Biochemist: This site on the neutral protease from Bacillales sets greasy helical surfaces beside a stretch crowded with carboxylates. How does a small helical binder cover the hydrocarbon without stranding those charges away from water?

The target sequence: MTDFSSDLVYQYESGALNEAISDIFGTLAEFHDNNDPDFEIGEDIYTPNTAGDALRSMSDPTKYGDPDHYSVRYTGTSDNGGVHINSGIINKAAYLLSEGGTHYGVSVPGVGTDKMGAIFYRANTVYFTSSTNFSQARAGLVQAAKDLYGSASAEVNAVNKAFDAVGVY

The starting minibinder: MRSDIEAFRELIEYLYELVEQLEEYASRSGGSFSKYRRKELLKELFKVFQPYLRKERKRRKRKQ

Structure prediction before any mutation:
């Protein structure tokens, strides 16, 4: 069986969430190795100066035409509902949570890659399911930050600011 | 708390070790992985392990 049609909308956002999670953890593993790490995502780029080698950017998803805010999300049916497009929204939130910045007038205090990774790891293992949408992802990440650092922590504030900045409530 | 932070770091180390093993295997044939190919492999390995990382699936029957 058995669960094809009832999850279509959640498959689109949940698919994009799962793509963002893989981008996030692949990037964090690169930072762990300290092998010229960056927030760029791409196919085989044997010659990194070759045009079109990177496919996505977490620091600026619009660099490759992907949304950096929920209000400009892709709503079509291509790419399984935009799973590699709308992942930019979650990737940007993760970037802001880690590195900080001001995005659409919202200032996000960065907590660094280790704390961003721990928060996403706990949310993914404890709170996310295969059908988690973006709003539910925010709730799980906030709760993960509360679990790790306390309800009144700077880390909880940073998660809330990061998701405010990308328009996910 | 500390256990989740430690688990995160252990996952990252494990994924990196797997990619290194794959790169060593490929080098027997004269190949190597670019930085960007390594990152793509790390992402694909994470996707394989993601269902097994979830706490409910790992410990559901023993904790309840």
């Amino acid at each position: 069986m058995t669960d094809f049609s009832s999850d279509l909308v959640y498959q689109y956002e949940s698919g994009a969430l799962n793509e963002a999670i893989s981008d996030i953890f692949g990037t964090l593993a690169e930072f762990h190795d300290n092998n010229d790490p960056d927030f760029e995502i791409g196919e085989d780029i044997y010659t990194p100066n070759t045009a079109g080698d990177a496919l996505r950017s977490m620091s600026d998803p619009t660099k490759y035409g992907d949304p950096d805010h929920y209000s400009v999300r892709y709503t079509g049916t291509s790419d399984n509902g935009g799973v590699h497009i709308n992942s930019g929204i979650i990737n940007k939130a993760a970037y802001l949570l880690s590195e900080g910045g001001t995005h659409y007038g919202v200032s996000v205090p960065g907590v660094g890659t280790d704390k961003m990774g721990a928060i996403f790891y706990r949310a993914n293992t404890v709170y996310f399911t295969s059908s988690t949408n973006f709003s539910q992802a925010r709730a799980g990440l906030v709760q993960a930050a509360k679990d790790l650092y306390g309800s009144a922590s700077a880390e909880v504030n940073a998660v809330n600011k990061a998701f405010d900045a990308v328009g996910v409530y | 708390m500390r256990s989740d932070i430690e688990a995160f770091r252990e996952l990252i180390e494990y994924l990196y070790e797997l990619v290194e093993q794959l790169e060593e295997y490929a080098s027997r044939s004269g190949g190597s992985f670019s930085k960007y190919r390594r990152k793509e492999l790390l992402k694909e390995l994470f996707k394989v392990f993601q269902p097994y990382l979830r706490k409910e699936r790992k410990r559901r029957k023993r904790k309840q």

Structural biologist: Each trial tests that by making substitutions in the template, the best binder so far. All structures and effects here come from comparing computed models, and none is measured.

Biochemist: Trial 1 makes A7L and Y16N in the binder's first helix. A7 rests against target Y121, and Y16 hydrogen-bonds to target D33. Is the pair expected to enhance or reduce affinity?

Structural biologist: It is expected to enhance it, and becomes the template. L7 still meets target Y121, while N16 touches target D33 and hydrogen-bonds to the backbone of target A29. Leucine may cover the ring better, or the compact amide may fit more closely; their contributions can't be separated.

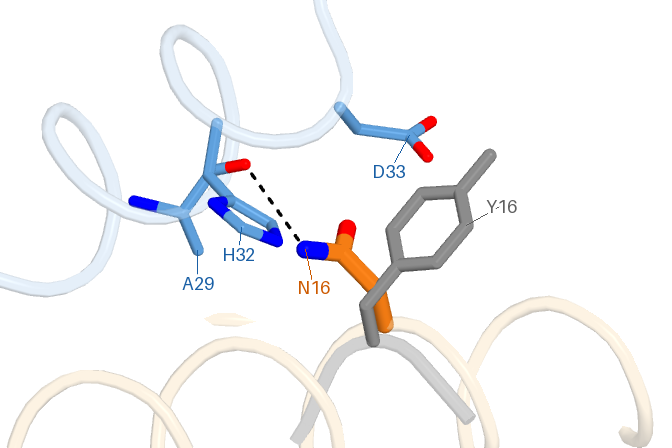
Y16N beside target A29, H32 and D33, with the old side chain gray, the new one orange and target residues blue. In every panel, a dashed line is a polar contact in that particular model; the text goes by what most predictions agree on, which may be fewer bonds.

Biochemist: Trial 2 makes L7M and I12L. L7 contacts target Y121, and I12 contacts target A29 and H32. Would binding be unaffected?

Structural biologist: No, predicted binding rises, and both substitutions are kept. M7 stays on target Y121, and L12 adds target L28 to its partners. Moving the branch point outward may let leucine reach further along this hydrophobic surface, though methionine's flexibility could also help.

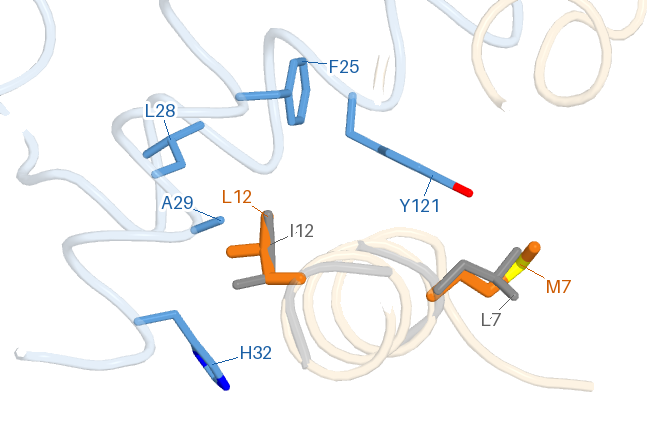
I12L and L7M with target F25, L28, A29, H32 and Y121.

Biochemist: Trial 3 pairs D4A with K47V. D4 forms a salt bridge with target R122, and K47, in the second helix, with target E19. How do you rate them?

Structural biologist: Very harmful, by prediction, so the template stands. The binder has no reliable placement, which leaves no new contacts to read. Removing complementary charges from both helices is a plausible cause.

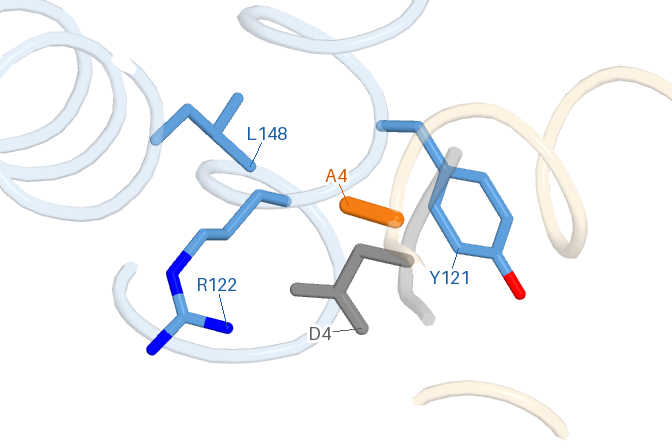
D4A with target Y121, R122 and L148.

Biochemist: Trial 4 makes L12R and E40H. L12 lies against target L28, A29 and H32, while binder E40 grazes target I41 and G42. If built, would this beat the template?

Structural biologist: Probably not; it is predicted to fall far short, with no dependable bound arrangement. I suspect the cost of pushing arginine's charge into a largely nonpolar patch, but the histidine may contribute.

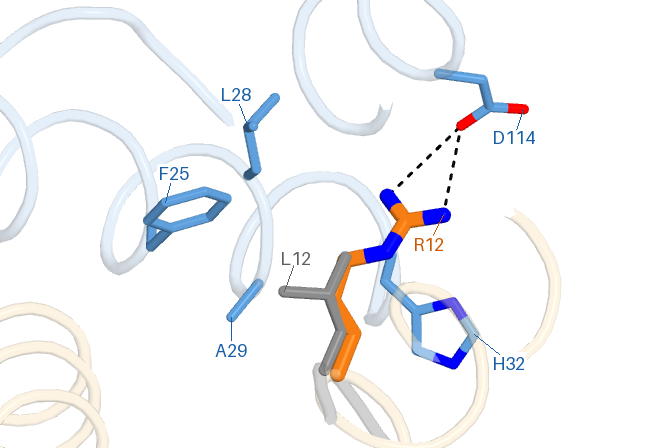
L12R with target F25, L28, A29, H32 and D114.

Biochemist: Trial 5 reverses charges in the second helix with R37D and K55E. R37 has no consistent partner, and K55 makes a backbone-to-backbone hydrogen bond with target T125. Is this a poorer binder?

Structural biologist: No, it is modelled as equivalent, and isn't adopted. Neither new residue holds the target steadily. Binder R54 loses some contacts, while binder R57 gains target V126. Neither original charge seems important to the interface.

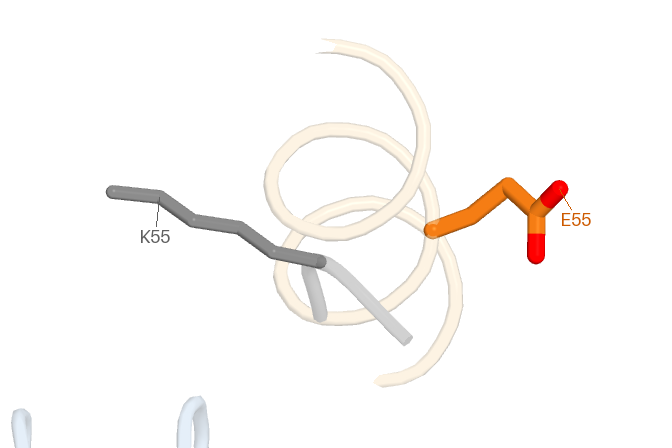
K55E, with the old binder laid onto the new pose and no target residue near enough to draw.

Biochemist: Trial 6 makes K39I and L53V. K39 pairs with target E30 and D38, and hydrogen-bonds to target T27 and the target backbone at D38 and E40. L53 skims target Y121, N124 and T125. How would the interaction change?

Structural biologist: It would weaken greatly, according to the model. I39 keeps only a touch on target E30, and V53 settles against target T125. The likely loss is lysine's ammonium group, which serves both carboxylates and backbone carbonyls as isoleucine cannot.

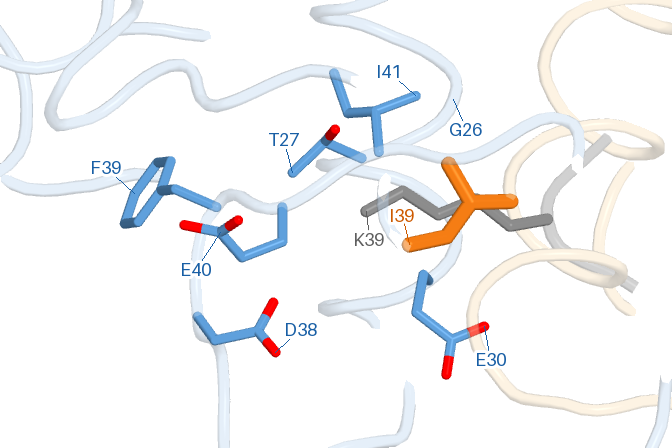
K39I with target T27, E30, D38 and E40.

Biochemist: Trial 7 makes E13M and R54Q. E13 leans on target H32. R54 hydrogen-bonds to target N18, N124 and T129, and lies against target F128. Should affinity go up or down?

Structural biologist: Neither is expected, so the template stays. M13 only brushes target H32. Q54 loses much of arginine's network, but touches target T125 and keeps the hydrogen bond to the backbone of target N124, which may be the part that matters.

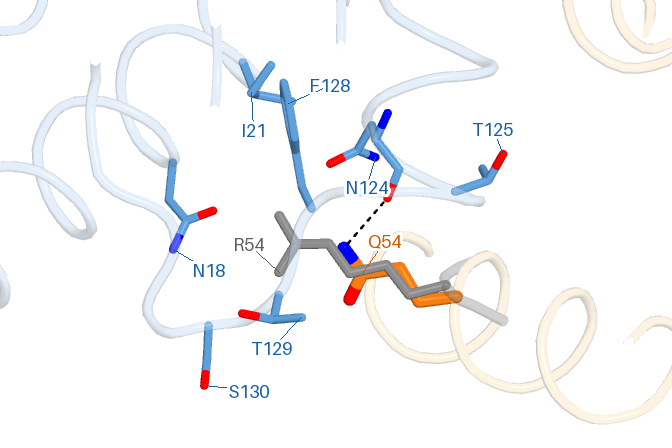
R54Q with target N18, N124, T125, F128 and T129.

Biochemist: Trial 8 makes K35R and R54N. K35 forms salt bridges with target E30 and D38, and R54 has that network around target N124. Is it true that binding would stay the same?

Structural biologist: No, predicted binding drops sharply. R35 pairs with target D36 and D38, giving up target E30, and N54 merely grazes target T125. Asparagine, shorter than glutamine, may be unable to reach the backbone of target N124, although R35 could share the blame.

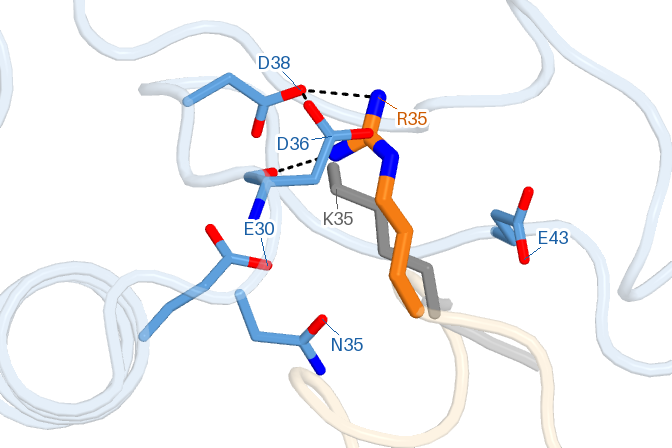
K35R with target E30, D36 and D38.

Biochemist: Trial 9 makes F8L and R60E. In the first helix, F8 sits among target F25, L28, D114, G117, A118 and Y121; R60 has no lasting contact. What is your rating?

Structural biologist: Most likely beneficial to predicted binding, and this becomes the template. L8 keeps just target F25, G117 and Y121, and E60 finds no steady partner. Binder D4 gains target L148 and binder R57 hydrogen-bonds to target T125, while binder R54 loses contacts. That doesn't clearly explain the gain; a smaller side chain might let the helix seat differently.

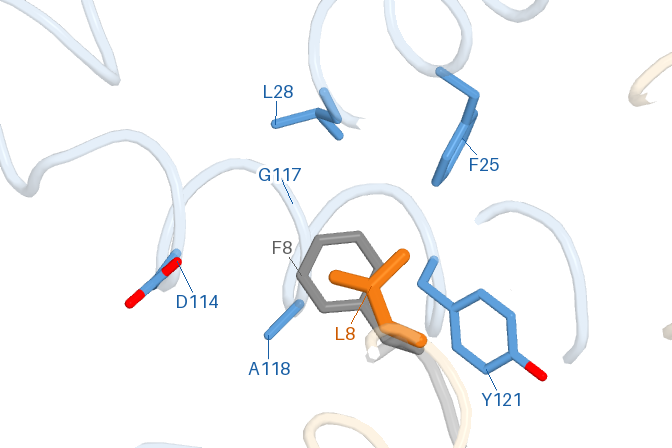
F8L with target F25, L28, G117, A118 and Y121.

Biochemist: Trial 10 makes I5L and K43R. I5 skims target A118 and Y149. K43 pairs with target D23 and touches target S22 and I41. Would this variant outdo the template?

Structural biologist: Probably not; they are predicted to be even, so it isn't kept. L5 meets target D114 and A118, and R43 adds a salt bridge to target E19, remaining near positive target R56. The added contacts may only repay the cost of shedding water.

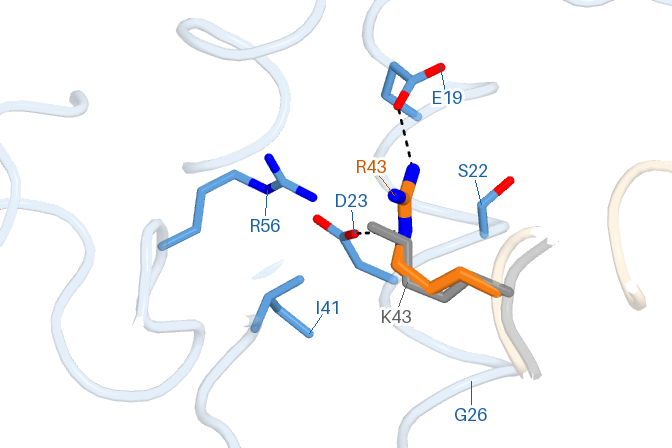
K43R with target E19, S22, D23 and R56.

Biochemist: Trial 11 makes K47R and L53A. K47 pairs with target E19 and touches target S22, while L53 brushes target Y121 and T125. Is this a poorer binder than the template?

Structural biologist: Yes, it is predicted to be poorer. R47 keeps the salt bridge and adds a hydrogen bond to target S22, but binder F46 loses that serine and binder E13 loses target H32. A53 just grazes target Y121. Bulkier arginine may disturb its neighbours, or alanine may remove useful support.

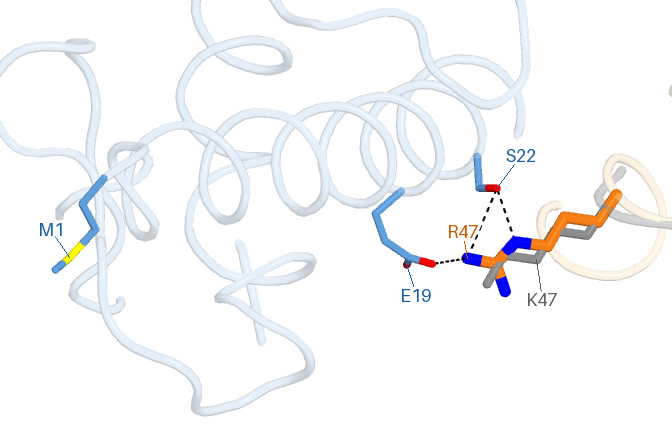
K47R with target E19 and S22.

Biochemist: Trial 12 makes M7L and R54Y. M7 lies on target Y121, and R54 hydrogen-bonds to the side chain and backbone of target N124. What would that do to the interaction?

Structural biologist: It is predicted to weaken it severely. L7 keeps target Y121, but Y54 has only a glancing contact with target T125. Since an earlier template accommodates L7, the lost bonds to target N124 are the likelier cause, as with R54N.

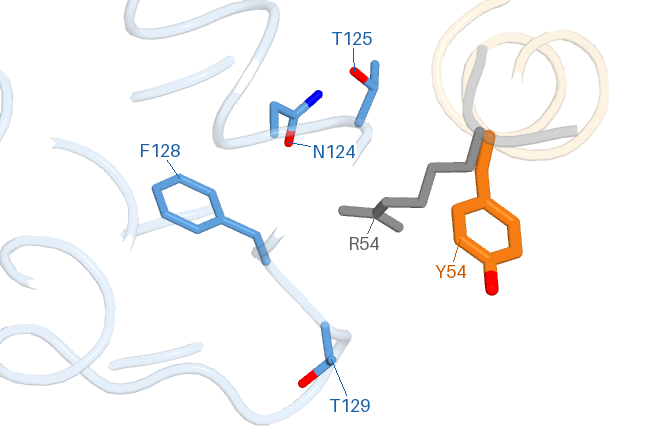
R54Y with target N124, T125, F128 and T129.

Biochemist: Trial 13 makes R9K and E13D, where both original residues touch target H32. Do you expect enhanced or reduced affinity?

Structural biologist: Neither, in the model, and the template is unchanged. K9 keeps the contact, and D13 hydrogen-bonds to the same histidine. Both substitutions preserve charge, and this edge of the interface seems to tolerate shorter side chains.

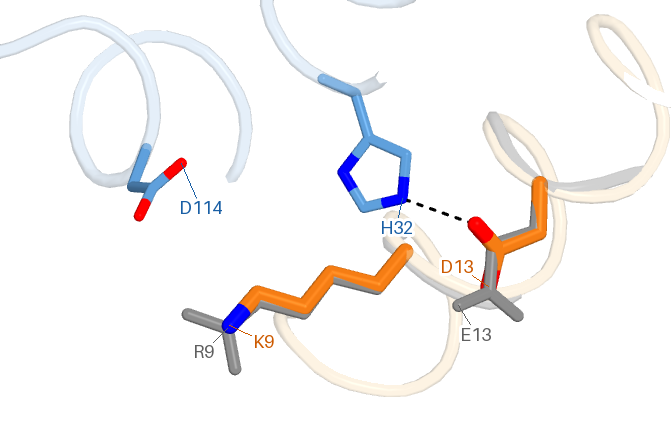
R9K and E13D with target H32 and D114.

Biochemist: Trial 14 makes E40V and F46G. Binder E40 skims target I41, G42 and E43, and F46 nestles against target I21, S22 and F25. Would these leave binding as it is?

Structural biologist: No, computed binding falls steeply, and no trustworthy pose emerges. Glycine removes the aromatic ring and tends to destabilize helices, so F46G is my main suspect, though it isn't tested alone.

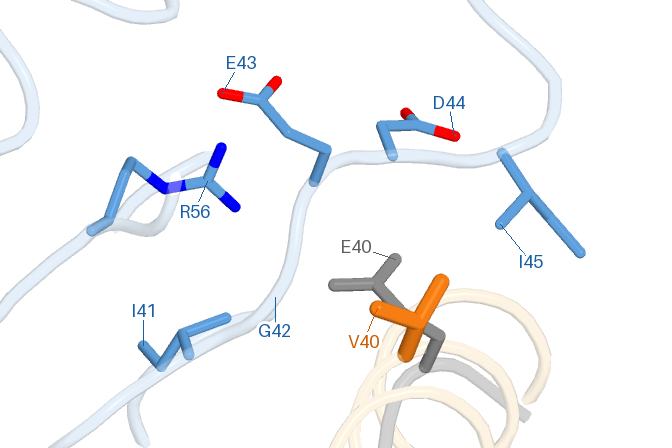
E40V with target I41, G42, E43 and R56.

Biochemist: Trial 15 makes R9P and Q50R. R9 touches target H32, and Q50 hydrogen-bonds to target N18 and N124. How does this pair rate?

Structural biologist: Most likely very harmful, the prediction says. P9 hardly reaches target H32. R50 bonds to target S22 and the backbone of target N18, abandoning target N124. Proline, lacking a backbone NH, may distort the first helix, and arginine may be too long to bridge as glutamine does.

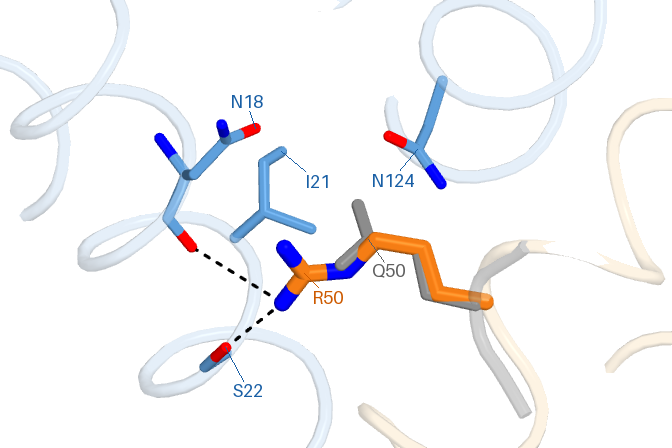
Q50R with target N18, I21, S22 and N124.

Biochemist: Trial 16 makes K35W and E40Q. K35 pairs with target E30 and D38 and bonds to the backbone of target D36; binder E40 lightly touches the loop around target G42. Would this one beat the template?

Structural biologist: Probably not; it is expected to trail far behind. W35 has no stable partner, while Q40 lies against target E43, D44 and I45. Those contacts apparently can't make up for removing a cation from the acidic cluster.

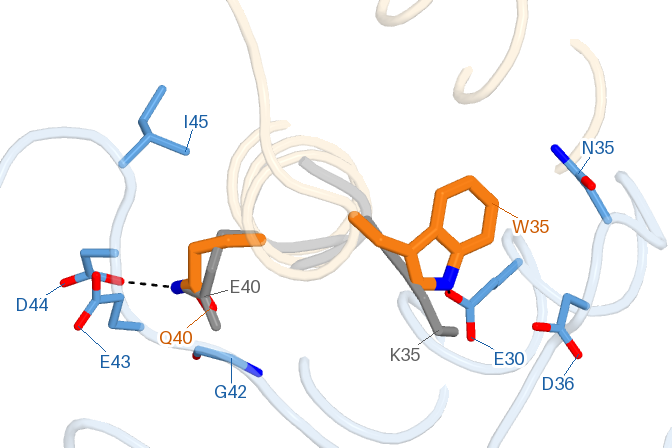
K35W and E40Q with target E30, D36, E43, D44 and I45.

Biochemist: Trial 17 makes L11V and L42F. L11 contacts target Y121, and L42 contacts target A29. Does this give a poorer binder?

Structural biologist: Yes, a much poorer one by prediction. V11 scarcely reaches target Y121. F42 spreads over target F25, G26 and A29, but binder K35 and R38 lose their salt bridges to target E30 and D33, respectively. Valine may be too short, and the ring may wedge the second helix away from its partners.

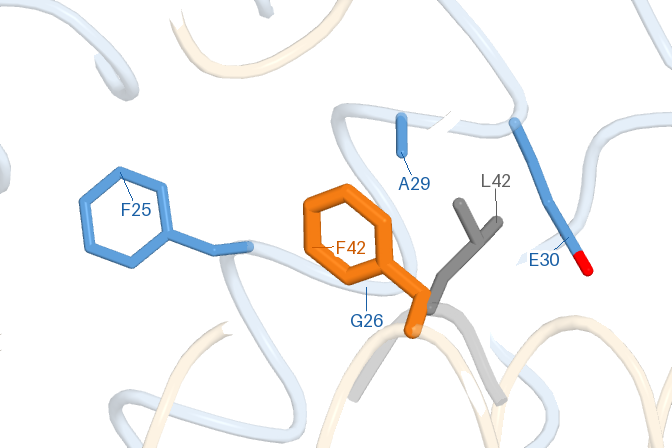
L42F with target F25, G26, A29 and E30.

Biochemist: Trial 18 makes L12I and K39R. L12 touches target L28, A29 and H32, while K39 engages target E30, D38 and the loop backbone. How would the interaction respond?

Structural biologist: It is predicted to weaken greatly, leaving the binder's position uncertain. Isoleucine at 12 allows docking in the starting design, so suspicion falls mainly on R39. Its broad guanidinium may not fit where lysine's compact tip does.

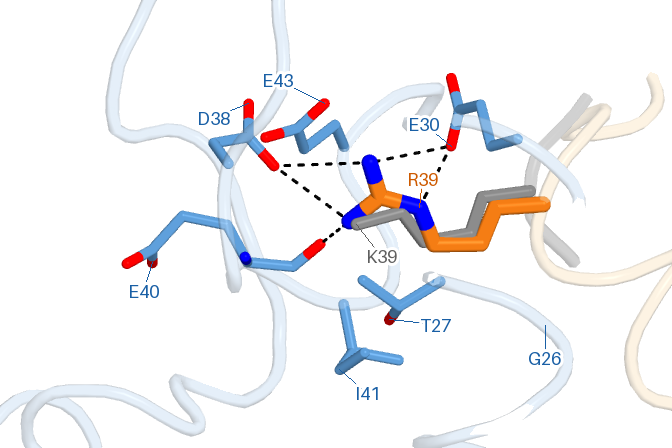
K39R with target T27, E30, D38 and E40.

Biochemist: Trial 19 makes D4E and L12K. D4 pairs with target R122 and touches target L148, and L12 occupies its patch at target L28, A29 and H32. Is this expected to be affinity-enhancing or affinity-reducing?

Structural biologist: Expected to be strongly reducing. E4 keeps its salt bridge and adds target A118 and Y121, and K12 retains leucine's neighbours, but binder K35 loses its bridge to target E30. As with L12R, charge in a nonpolar patch may be costly, though E4 can't be cleared.

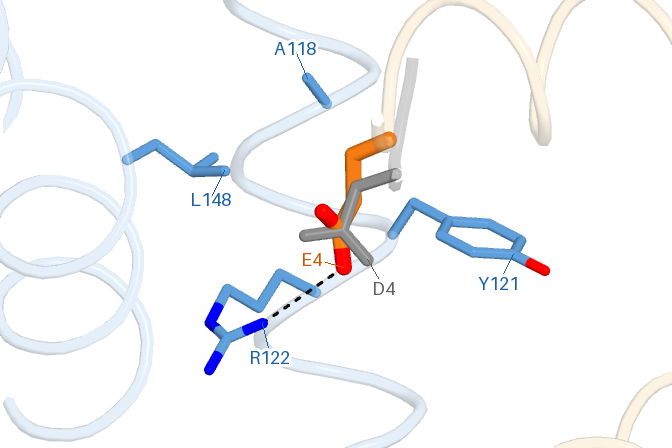
D4E with target A118, Y121, R122 and L148.

Biochemist: Which design comes out best overall?

Structural biologist: The template from trial 9, which carries A7M, F8L, I12L, Y16N and R60E and is predicted to bind far better than the start.

Its sequence: MRSDIEMLRELLEYLNELVEQLEEYASRSGGSFSKYRRKELLKELFKVFQPYLRKERKREKRKQ

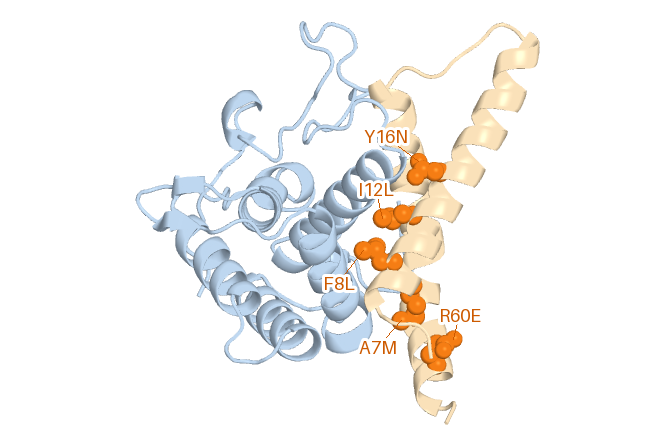
The whole final complex, with the target pale blue, the binder pale orange and side chains that differ from the start as orange spheres.

Biochemist: So what does this target want from a binder?

Structural biologist: The substitutions come in pairs, so individual roles remain inferences. On the binder's first helix, the predictions favor a nonpolar face of M7, L8, L11 and L12 over target F25, L28 and Y121. It is flanked by acidic D4 at target R122 and the small amide of N16 at target A29.

On the second helix, they favor lysines at 35 and 39 for the acidic cluster, and cations at 43 and 47 for target D23 and E19, with lysine the safer choice at 47. Binder L42 and F46 supply hydrophobic contact, while Q50 and a long hydrogen-bond donor at 54 hold target N124.

They argue against charge at binder position 12, extra bulk at 42, and proline or glycine within the contacting helices. They also caution against treating arginine as interchangeable with lysine, or trading well-placed polar bonds for more surface contact.